# Designing a minibinder for Oligoflexus glutathione peroxidase

Target, glutathione peroxidase from Oligoflexus: MKNLVLALTLMLSSASGLSSEKFHALKYTSIQGKEQSLSAWQGKVLLVVNTASECGYTSQYEGLEKLHKKYQAKGFTVIGFPSPSFDQELKTDKEVAEFCKLRYGVTFPLAKRVSVKGKDIDPVFDYLTRNAPEKGAVKWNFEKFLVDRKGRVVGRYPSSVKPEELATAIEKQLQ

Starting binder: EEEEEEEDDEYIERVILIILRQIDARGGGDEGIEEFYERLPPRYRRAFRRAEREFRRRRRRRR

In silico complex, binder last:
């Protein structure tokens, strides 16, 4: 017997990137029906926002578009997740896409309509709410999750925090 | 072919009606509606006119 000693127990050193690997392995379906992997956003800073078209906060689409435009060239993207979870979203993806385009000129990526709470929660939002600095279910439309270039959830902001207030936090992550 | 185009108009008309109601509810009034129209691509103008007629008909009923 032997020398059966460990030749292949070197897997422990790979734990350092744990959260970024899990986030970037997630997928979403775009509002145009195309499956997208979050791996496409490795190395970029993301602001992920659950949205709705008939909410008192719906005008925040304007500020979100401005953030997207201002920082996109530096490796930043807003990603919107329209959701009927709070009963303030239009009935179809087609309606949501057209509303965002016509009313607010949205150019950042949108997912299809998904649930952001409860048993049918979208996997991206399940991850965000479990890994954010403040854990727990989304409480209303237009909560914002800031994700760093490595896929770590580094900020979470409630509905009442306007997109304009996030520029400094975004810039810190873009450094 | 023409039925397909009218179906698209009805869907777009519905979205525009929602937008007009939001502009009005936020105090934008006729000025806000005109500003929206000025930014609207020309291809949506028929749908806008139908939505505007419905929007104004509903406002009269609320009064």
């Amino acid at each position: 017997m032997k020398n059966l000693v460990l030749a292949l127990t070197l897997m422990l050193s790979s734990a350092s990137g744990l959260s970024s690997e899990k986030f970037h392995a997630l997928k979403y379906t775009s509002i145009q029906g195309k499956e997208q992997s979050l791996s496409a956003w490795q190395g970029k800073v993301l602001l992920v926002v659950n949205t709705a078209s008939e909410c008192g906060y719906t005008s925040q689409y304007e500020g979100l578009e401005k953030l997207h435009k201002k920082y996109q060239a530096k490796g930043f993207t807003v990603i919107g997740f329209p959701s009927p979870s709070f009963d303030q979203e239009l009935k179809t993806d087609k309606e949501v896409a057209e509303f965002c385009k016509l009313r607010y000129g949205v150019t950042f990526p949108l997912a299809k309509r998904v649930s952001v709470k409860g048993k049918d929660i979208d996997p991206v939002f399940d991850y965000l709410t479990r890994n954010a600095p403040e854990k727990g279910a989304v409480k209303w439309n237009f909560e914002k999750f800031l994700v760093d270039r490595k896929g770590r959830v580094v900020g979470r902001y409630p509905s009442s925090v306007k997109p304009e207030e996030l520029a400094t936090a975004i810039e810190k992550q873009l450094q | 072919e023409e039925e397909e185009e009218e179906e698209d108009d009805e869907y777009i008309e519905r979205v525009i009606l929602i937008i007009l109601r939001q502009i009005d509810a936020r105090g934008g009034g006729d000025e806000g509606i005109e500003e929206f129209y000025e930014r609207l691509p020309p291809r949506y103008r028929r749908a806008f006119r139908r939505a505007e007629r419905e929007f104004r008909r509903r406002r009269r009923r609320r009064r």

All structures and binding outcomes here are computed predictions, not measurements.

## Step 1: V15L/R26K/Y44F

Problem: What do three conservative binder replacements, V15L/R26K/Y44F, achieve?

Solution: The variant ranks lower than the starting design, which remains the incumbent. In binder helix 1, Leu15 packs against target Glu98 instead of Phe99, and Lys26 loses arginine's hydrogen bond to target Tyr104. Binder loop residue Phe44 lacks the hydroxyl that bonded to target Glu98. Any of these changes could be responsible.

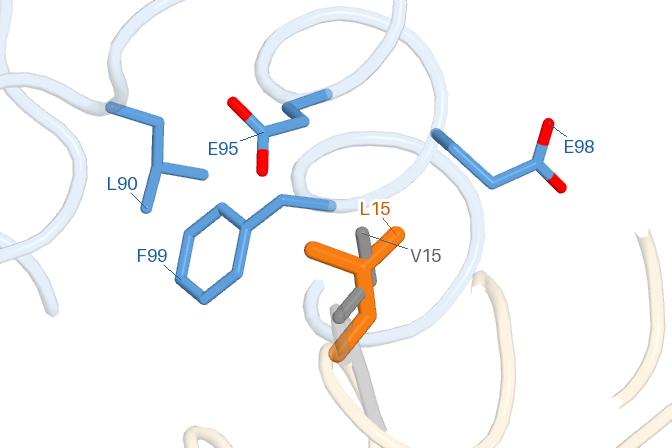
V15L, with the old side chain gray, the new one orange, and target Leu90, Glu95, Glu98 and Phe99 blue. Only one of the repeated predictions is pictured each time, with dashes for its possible hydrogen bonds; the text goes by what most predictions agree on, which may be fewer bonds.

## Step 2: F36Y/L40Y/Y44F

Problem: How does F36Y/L40Y/Y44F, in binder helix 2 and the following loop, fare?

Solution: It ranks far lower. All three new rings lie against target Leu102, and binder Tyr36 adds a hydrogen bond to its backbone, while Phe44 gives up the bond to target Glu98. These contacts do not explain so large a drop.

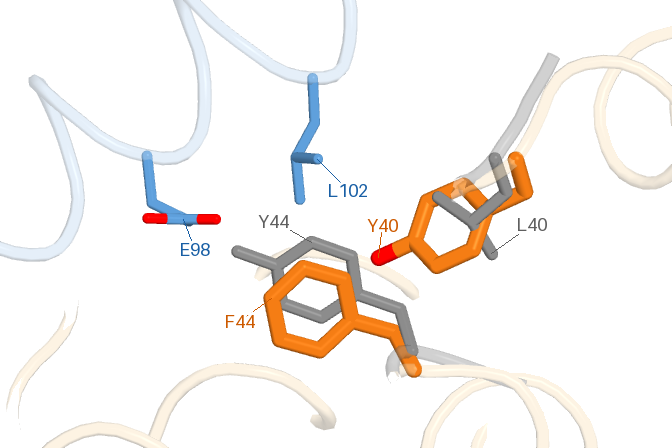
Y44F and L40Y beside target Glu98 and Leu102.

## Step 3: R14L/I16L/I19R

Problem: What happens when R14L/I16L/I19R moves a positive charge along binder helix 1?

Solution: The result ranks far lower, with no reliable placement on the target. Binder Arg14 had formed a salt bridge with target Glu95, and Ile19 had rested against target Phe99 and Arg103. An arginine at 19 may disrupt that packing and repel the target's arginine.

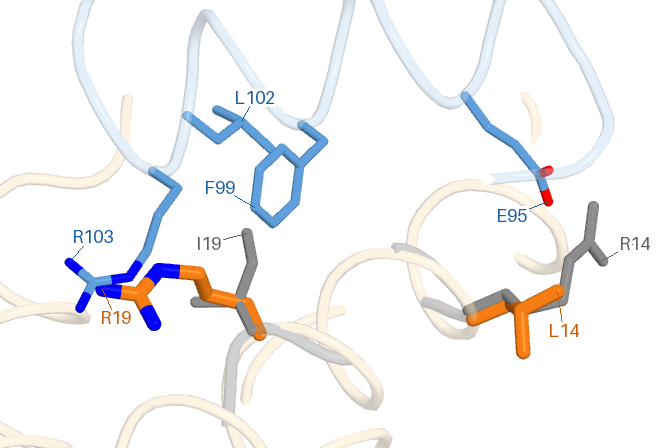
I19R and R14L overlaid on the earlier pose, with target Glu95, Phe99, Leu102 and Arg103.

## Step 4: R14Y/R21A/L40Y

Problem: Where does R14Y/R21A/L40Y, which removes two arginines, leave the binder?

Solution: It ranks lower than the incumbent. Binder Tyr14 touches target Glu95 but cannot form the salt bridge, a plausible cost. Before and after, binder position 21 has no stable contact and position 40 only grazes target Leu102.

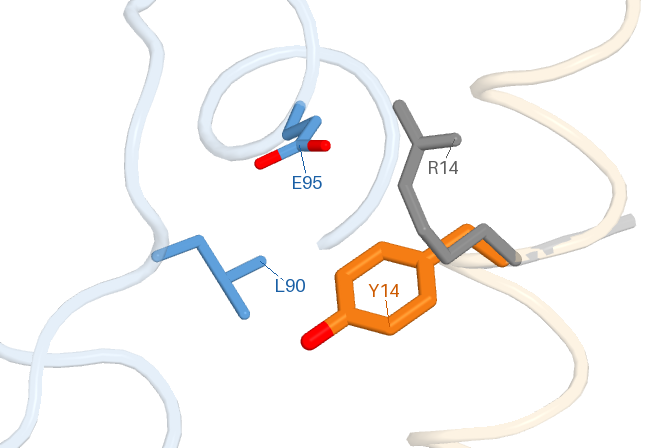
R14Y near target Leu90 and Glu95.

## Step 5: E3P/Y11S/I12M

Problem: Does E3P/Y11S/I12M, early in binder helix 1, change the ranking?

Solution: The variant ranks about level and is not kept. Binder Ser11 loses tyrosine's packing against target Lys94, Glu95 and Glu98, while Met12 newly reaches target Glu98 and Leu102. Loss and gain may cancel. Binder Pro3 makes no lasting contact.

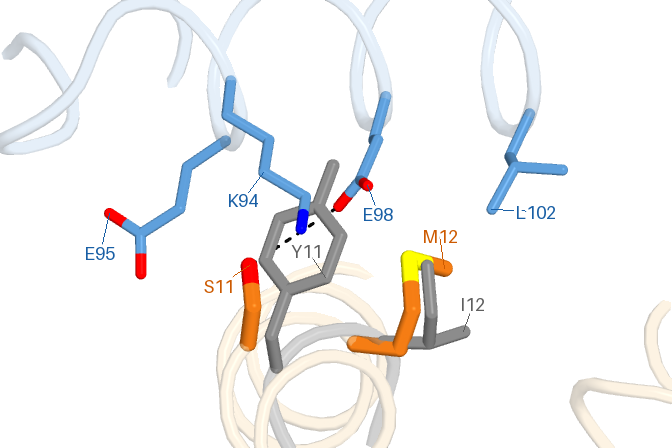
Y11S and I12M with target Lys94, Glu95, Glu98 and Leu102.

## Step 6: I16Y/Q22Y/Y44A

Problem: What follows when I16Y/Q22Y/Y44A redistributes the binder's tyrosines?

Solution: This design ranks far lower, and its position on the target is uncertain. The replacements remove binder Gln22, which hydrogen-bonded to the backbone of target Ser53, and binder Tyr44, which engaged target Glu98 and Leu102. The new rings might also crowd the interface.

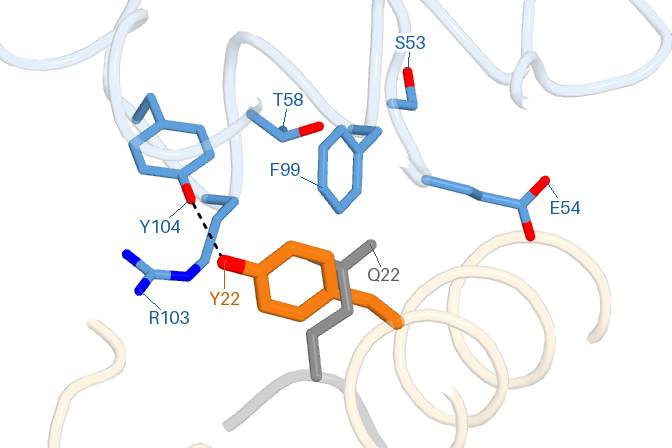
Q22Y among target Ser53, Phe99, Arg103 and Tyr104.

## Step 7: I16N/I18M/F36N

Problem: How does the binder respond to I16N/I18M/F36N?

Solution: It ranks far lower. Binder Met18 gains packing against target Ser53, Glu54, Leu90 and Phe99, and Asn36 hydrogen-bonds to target Arg103. However, both asparagines lose contact with target Leu102, suggesting that nonpolar cover there matters more than those gains.

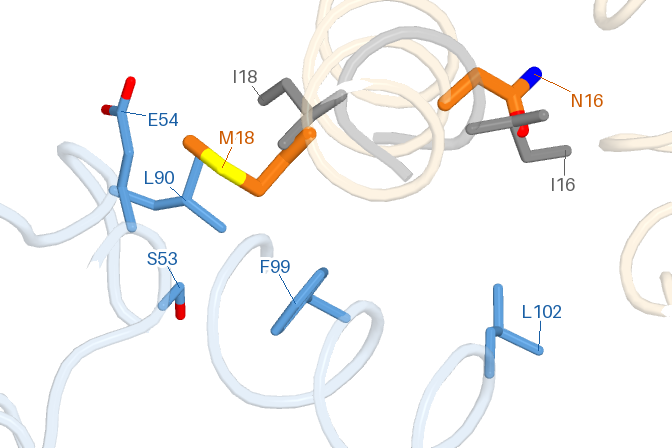
I18M and I16N with target Ser53, Glu54, Leu90, Phe99 and Leu102.

## Step 8: I19K/L40Y/Y44F

Problem: What is the effect of I19K/L40Y/Y44F?

Solution: The variant ranks far lower and finds no dependable pose. As in step 3, a positive charge replaces binder Ile19 beside target Phe99 and Arg103, probably a poor match. Both loop replacements also featured in step 2, so lysine cannot take sole blame.

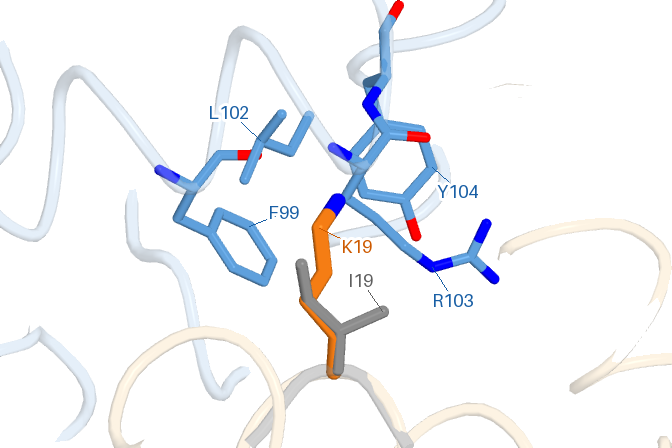
I19K overlaid on the earlier pose, with target Phe99, Leu102, Arg103 and Tyr104.

## Step 9: I18R/I23L/F36A

Problem: How does I18R/I23L/F36A, spanning binder helices 1 and 2, compare?

Solution: It ranks far lower, with no trustworthy docking. Binder Ala36 lacks the ring that covered target Leu102, one possible cause. Binder Ile18 had only brushed target Glu54 and Leu90, as Ile23 had target Arg103, and the effect of replacing them is unresolved.

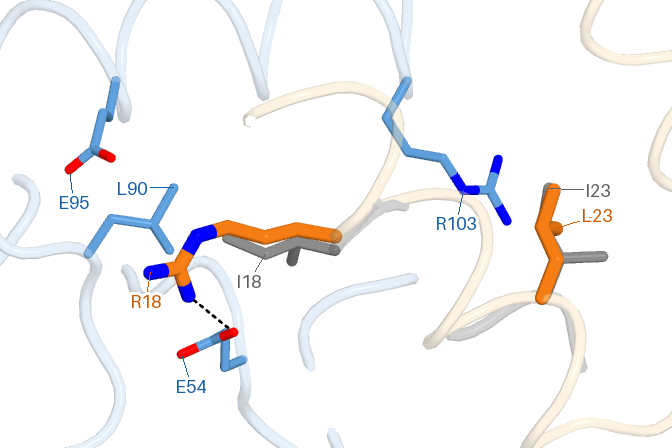
I18R and I23L with target Glu54, Leu90, Glu95 and Arg103.

## Step 10: R14W/V15I/R26I

Problem: What if R14W/V15I/R26I makes binder helix 1 more hydrophobic?

Solution: The design ranks far lower. Removing the binder's arginines costs the salt bridge to target Glu95 and the hydrogen bond to target Tyr104. Binder Phe36 also leaves target Leu102. Extra packing between binder Ile15 and target Glu98 apparently cannot compensate.

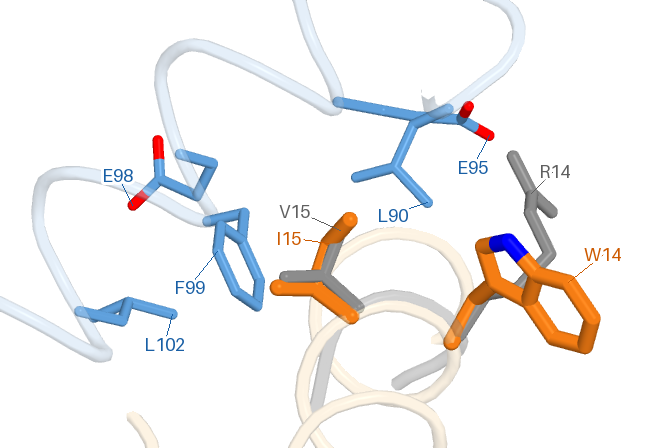
V15I and R14W near target Glu95, Glu98 and Phe99.

## Step 11: I18E/Q22T/R26H

Problem: Where does I18E/Q22T/R26H, along one face of binder helix 1, rank?

Solution: Far lower than the incumbent. Binder Glu18 sits near target Glu54, where the two negative charges likely repel. Binder Thr22 and His26 also lose the hydrogen bonds to target Ser53 and Tyr104, respectively.

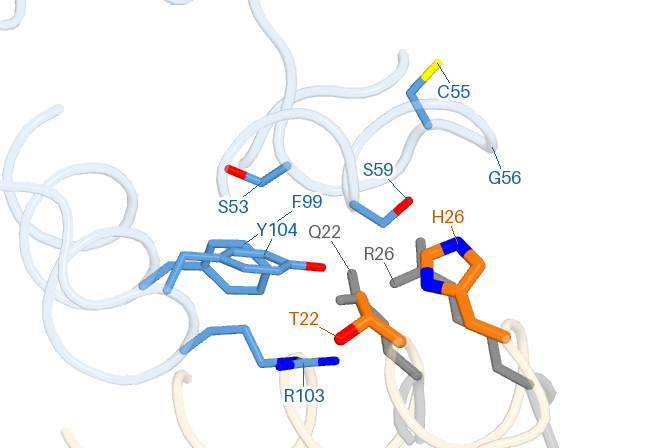
R26H and Q22T with target Ser53, Cys55, Gly56, Phe99 and Tyr104.

## Step 12: I18V/Q22N/R26E

Problem: What does I18V/Q22N/R26E do at those same positions?

Solution: It ranks higher and becomes the incumbent. Binder Arg26 had faced a like charge in target Arg103; Glu26 forms a salt bridge with it, touches target Ser59 and still hydrogen-bonds to target Tyr104. Binder Asn22 trades the bond to target Ser53 for bonds to target Arg103 and Tyr104, while Val18 settles against target Glu54, Leu90 and Phe99. Charge matching is an attractive explanation, although no replacement is tested alone.

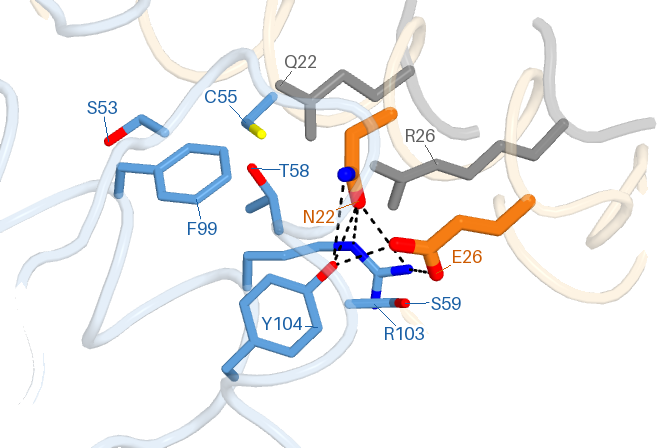
Q22N and R26E with target Ser53, Ser59, Arg103 and Tyr104.

## Step 13: V15M/I23Q/R39Y

Problem: How does the new incumbent take V15M/I23Q/R39Y?

Solution: The variant ranks far lower and cannot be placed reliably. Binder Val15 had fitted against target Glu95, Glu98 and Phe99, and Ile23 against target Arg103. Longer methionine or polar glutamine may spoil that fit, outweighing any relief from removing binder Arg39 near the target's arginine.

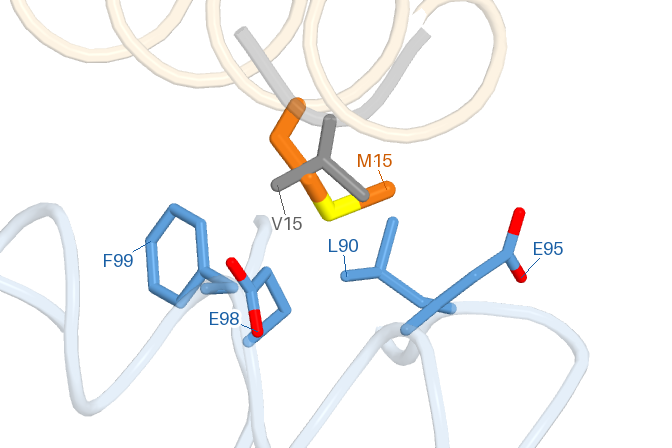
V15M beside target Leu90, Glu95, Glu98 and Phe99.

## Step 14: Y11W/I19L/R39F

Problem: What comes of Y11W/I19L/R39F?

Solution: The rank is essentially unchanged, so the incumbent stays. Binder Leu19 keeps isoleucine's contacts with target Phe99, Leu102 and Arg103, and Trp11 swaps a hydrogen bond to target Glu98 for broader packing. In binder helix 2, Phe39 removes a like charge near target Arg103 but finds no partner.

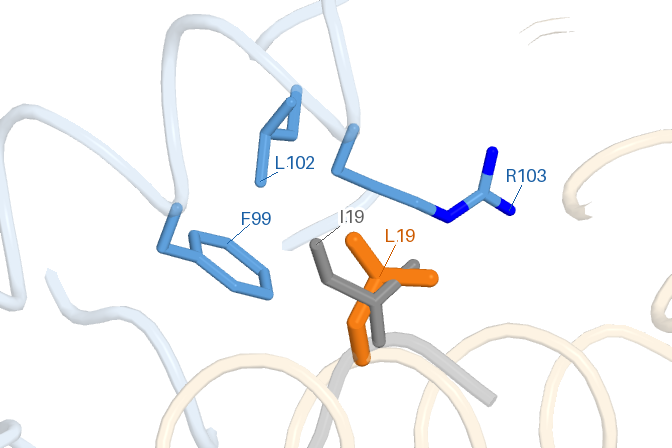
I19L with target Phe99, Leu102 and Arg103.

## Step 15: Y11S/I12M/R58E

Problem: Does Y11S/I12M/R58E shift the ranking?

Solution: This variant ranks higher, and all three replacements carry forward. Binder Ser11 hydrogen-bonds to target Glu95, whereas tyrosine had bonded to target Glu98. Binder Met12 extends its position's packing from target Glu98 to Leu102, although Tyr44 loses its bond to target Glu98. Glu58, in binder helix 3, has no stable contact. Y11S/I12M also appeared in the level result of step 5, so the accompanying replacements may matter.

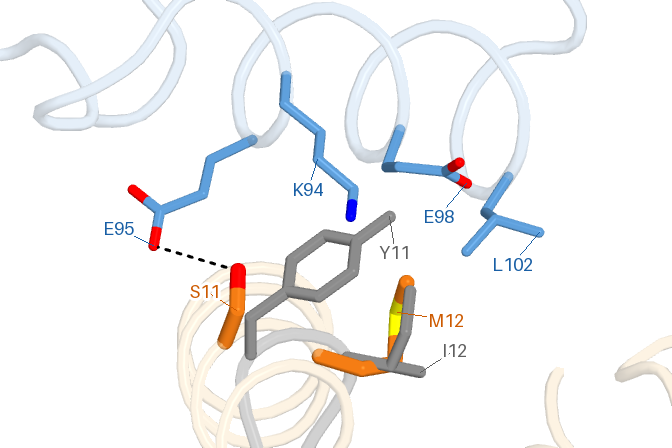
Y11S and I12M beside target Lys94, Glu95, Glu98 and Leu102.

## Step 16: N22S/E26D/F36A

Problem: What happens when N22S/E26D/F36A shortens three binder side chains?

Solution: The design ranks lower. Binder Ser22 preserves asparagine's contacts. Binder Asp26 keeps the salt bridge to target Arg103 but misses target Ser59 and Tyr104, and Ala36 loses target Leu102. Reduced reach at either site could explain the drop.

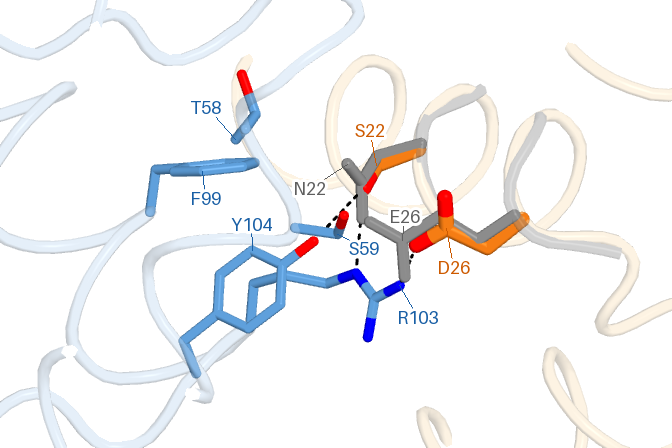
N22S and E26D with target Ser59, Arg103 and Tyr104.

## Step 17: E3P/D8E/E10A

Problem: How does E3P/D8E/E10A, near the binder's N-terminus, fare?

Solution: It ranks about the same and is set aside. Binder Glu8 loses aspartate's salt bridge to target Lys94, hinting that this pairing is dispensable. Binder positions 3 and 10 have no regular partner either way.

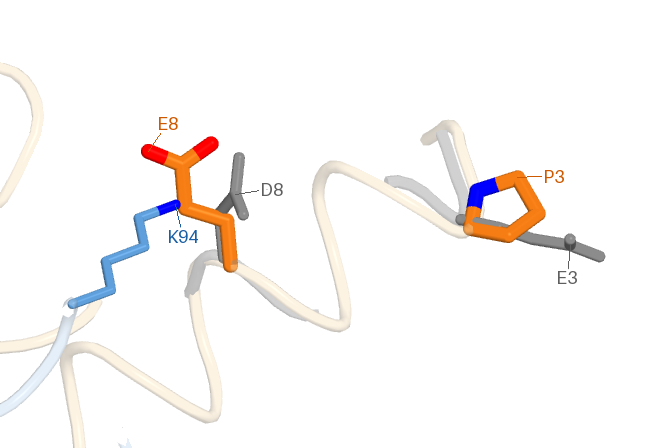
D8E and E3P with target Lys94.

## Step 18: E4Y/R45E/E52L

Problem: What does E4Y/R45E/E52L, in binder helices 1 and 3, change?

Solution: The rank hardly moves, and the incumbent holds. None of these positions consistently touches the target before or after, which probably explains the result.

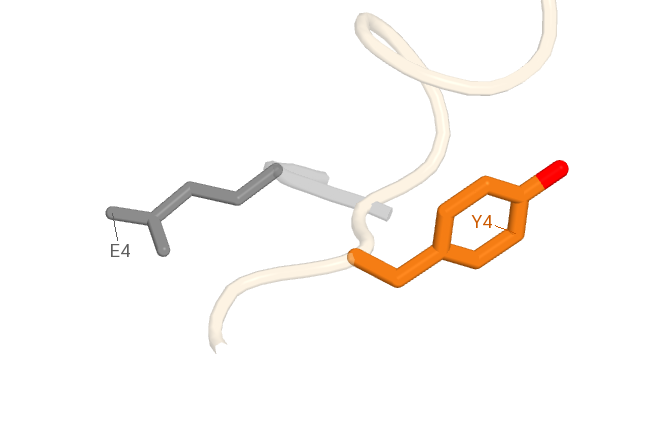
E4Y with the old binder overlaid on the new pose and no target residue close enough to draw.

## Step 19: E31A/E52L/E58R

Problem: What if E31A/E52L/E58R removes three acidic side chains from binder helices 2 and 3?

Solution: The variant ranks roughly level and is not adopted. All three positions lack stable target contacts. Restoring binder Arg58 without evident cost suggests that step 15 owed more to Y11S/I12M.

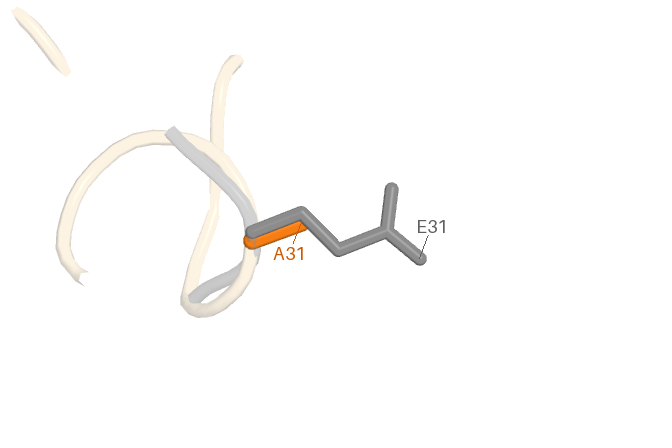
E31A, with no target residue close enough to draw.

## The resulting design

The best design carries Y11S/I12M/I18V/Q22N/R26E/R58E from steps 12 and 15. It ranks higher than the start, and its interface is predicted with confidence.

Final binder: EEEEEEEDDESMERVILVILRNIDAEGGGDEGIEEFYERLPPRYRRAFRRAEREFRRERRRRR

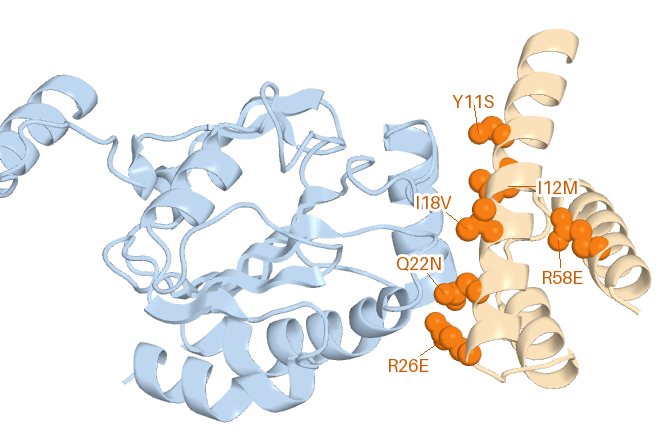
The final complex, with the target pale blue, the binder pale orange and side chains changed from the start as orange spheres.

## What this target wants from a binder

The predictions favor a helix that combines nonpolar packing around target Phe99 with polar partners for target Arg103 and Tyr104. Binder Val15, Val18 and Ile19 supply the packing, with leucine apparently tolerated at 19. Binder Asn22 and Glu26 supply hydrogen bonds and a negative charge with enough reach, while Ile23 rests against target Arg103.

The favored design also covers target Leu102 with binder Met12, Phe36, Leu40 and Tyr44, and pairs target Glu95 with binder Ser11 and positively charged Arg14.

Because replacements come in groups, individual preferences remain inferences. Still, the predictions argue against a positive charge at binder position 19, either charge at 18, removing the arginine at 14, or shrinking the aromatic side chain at 36.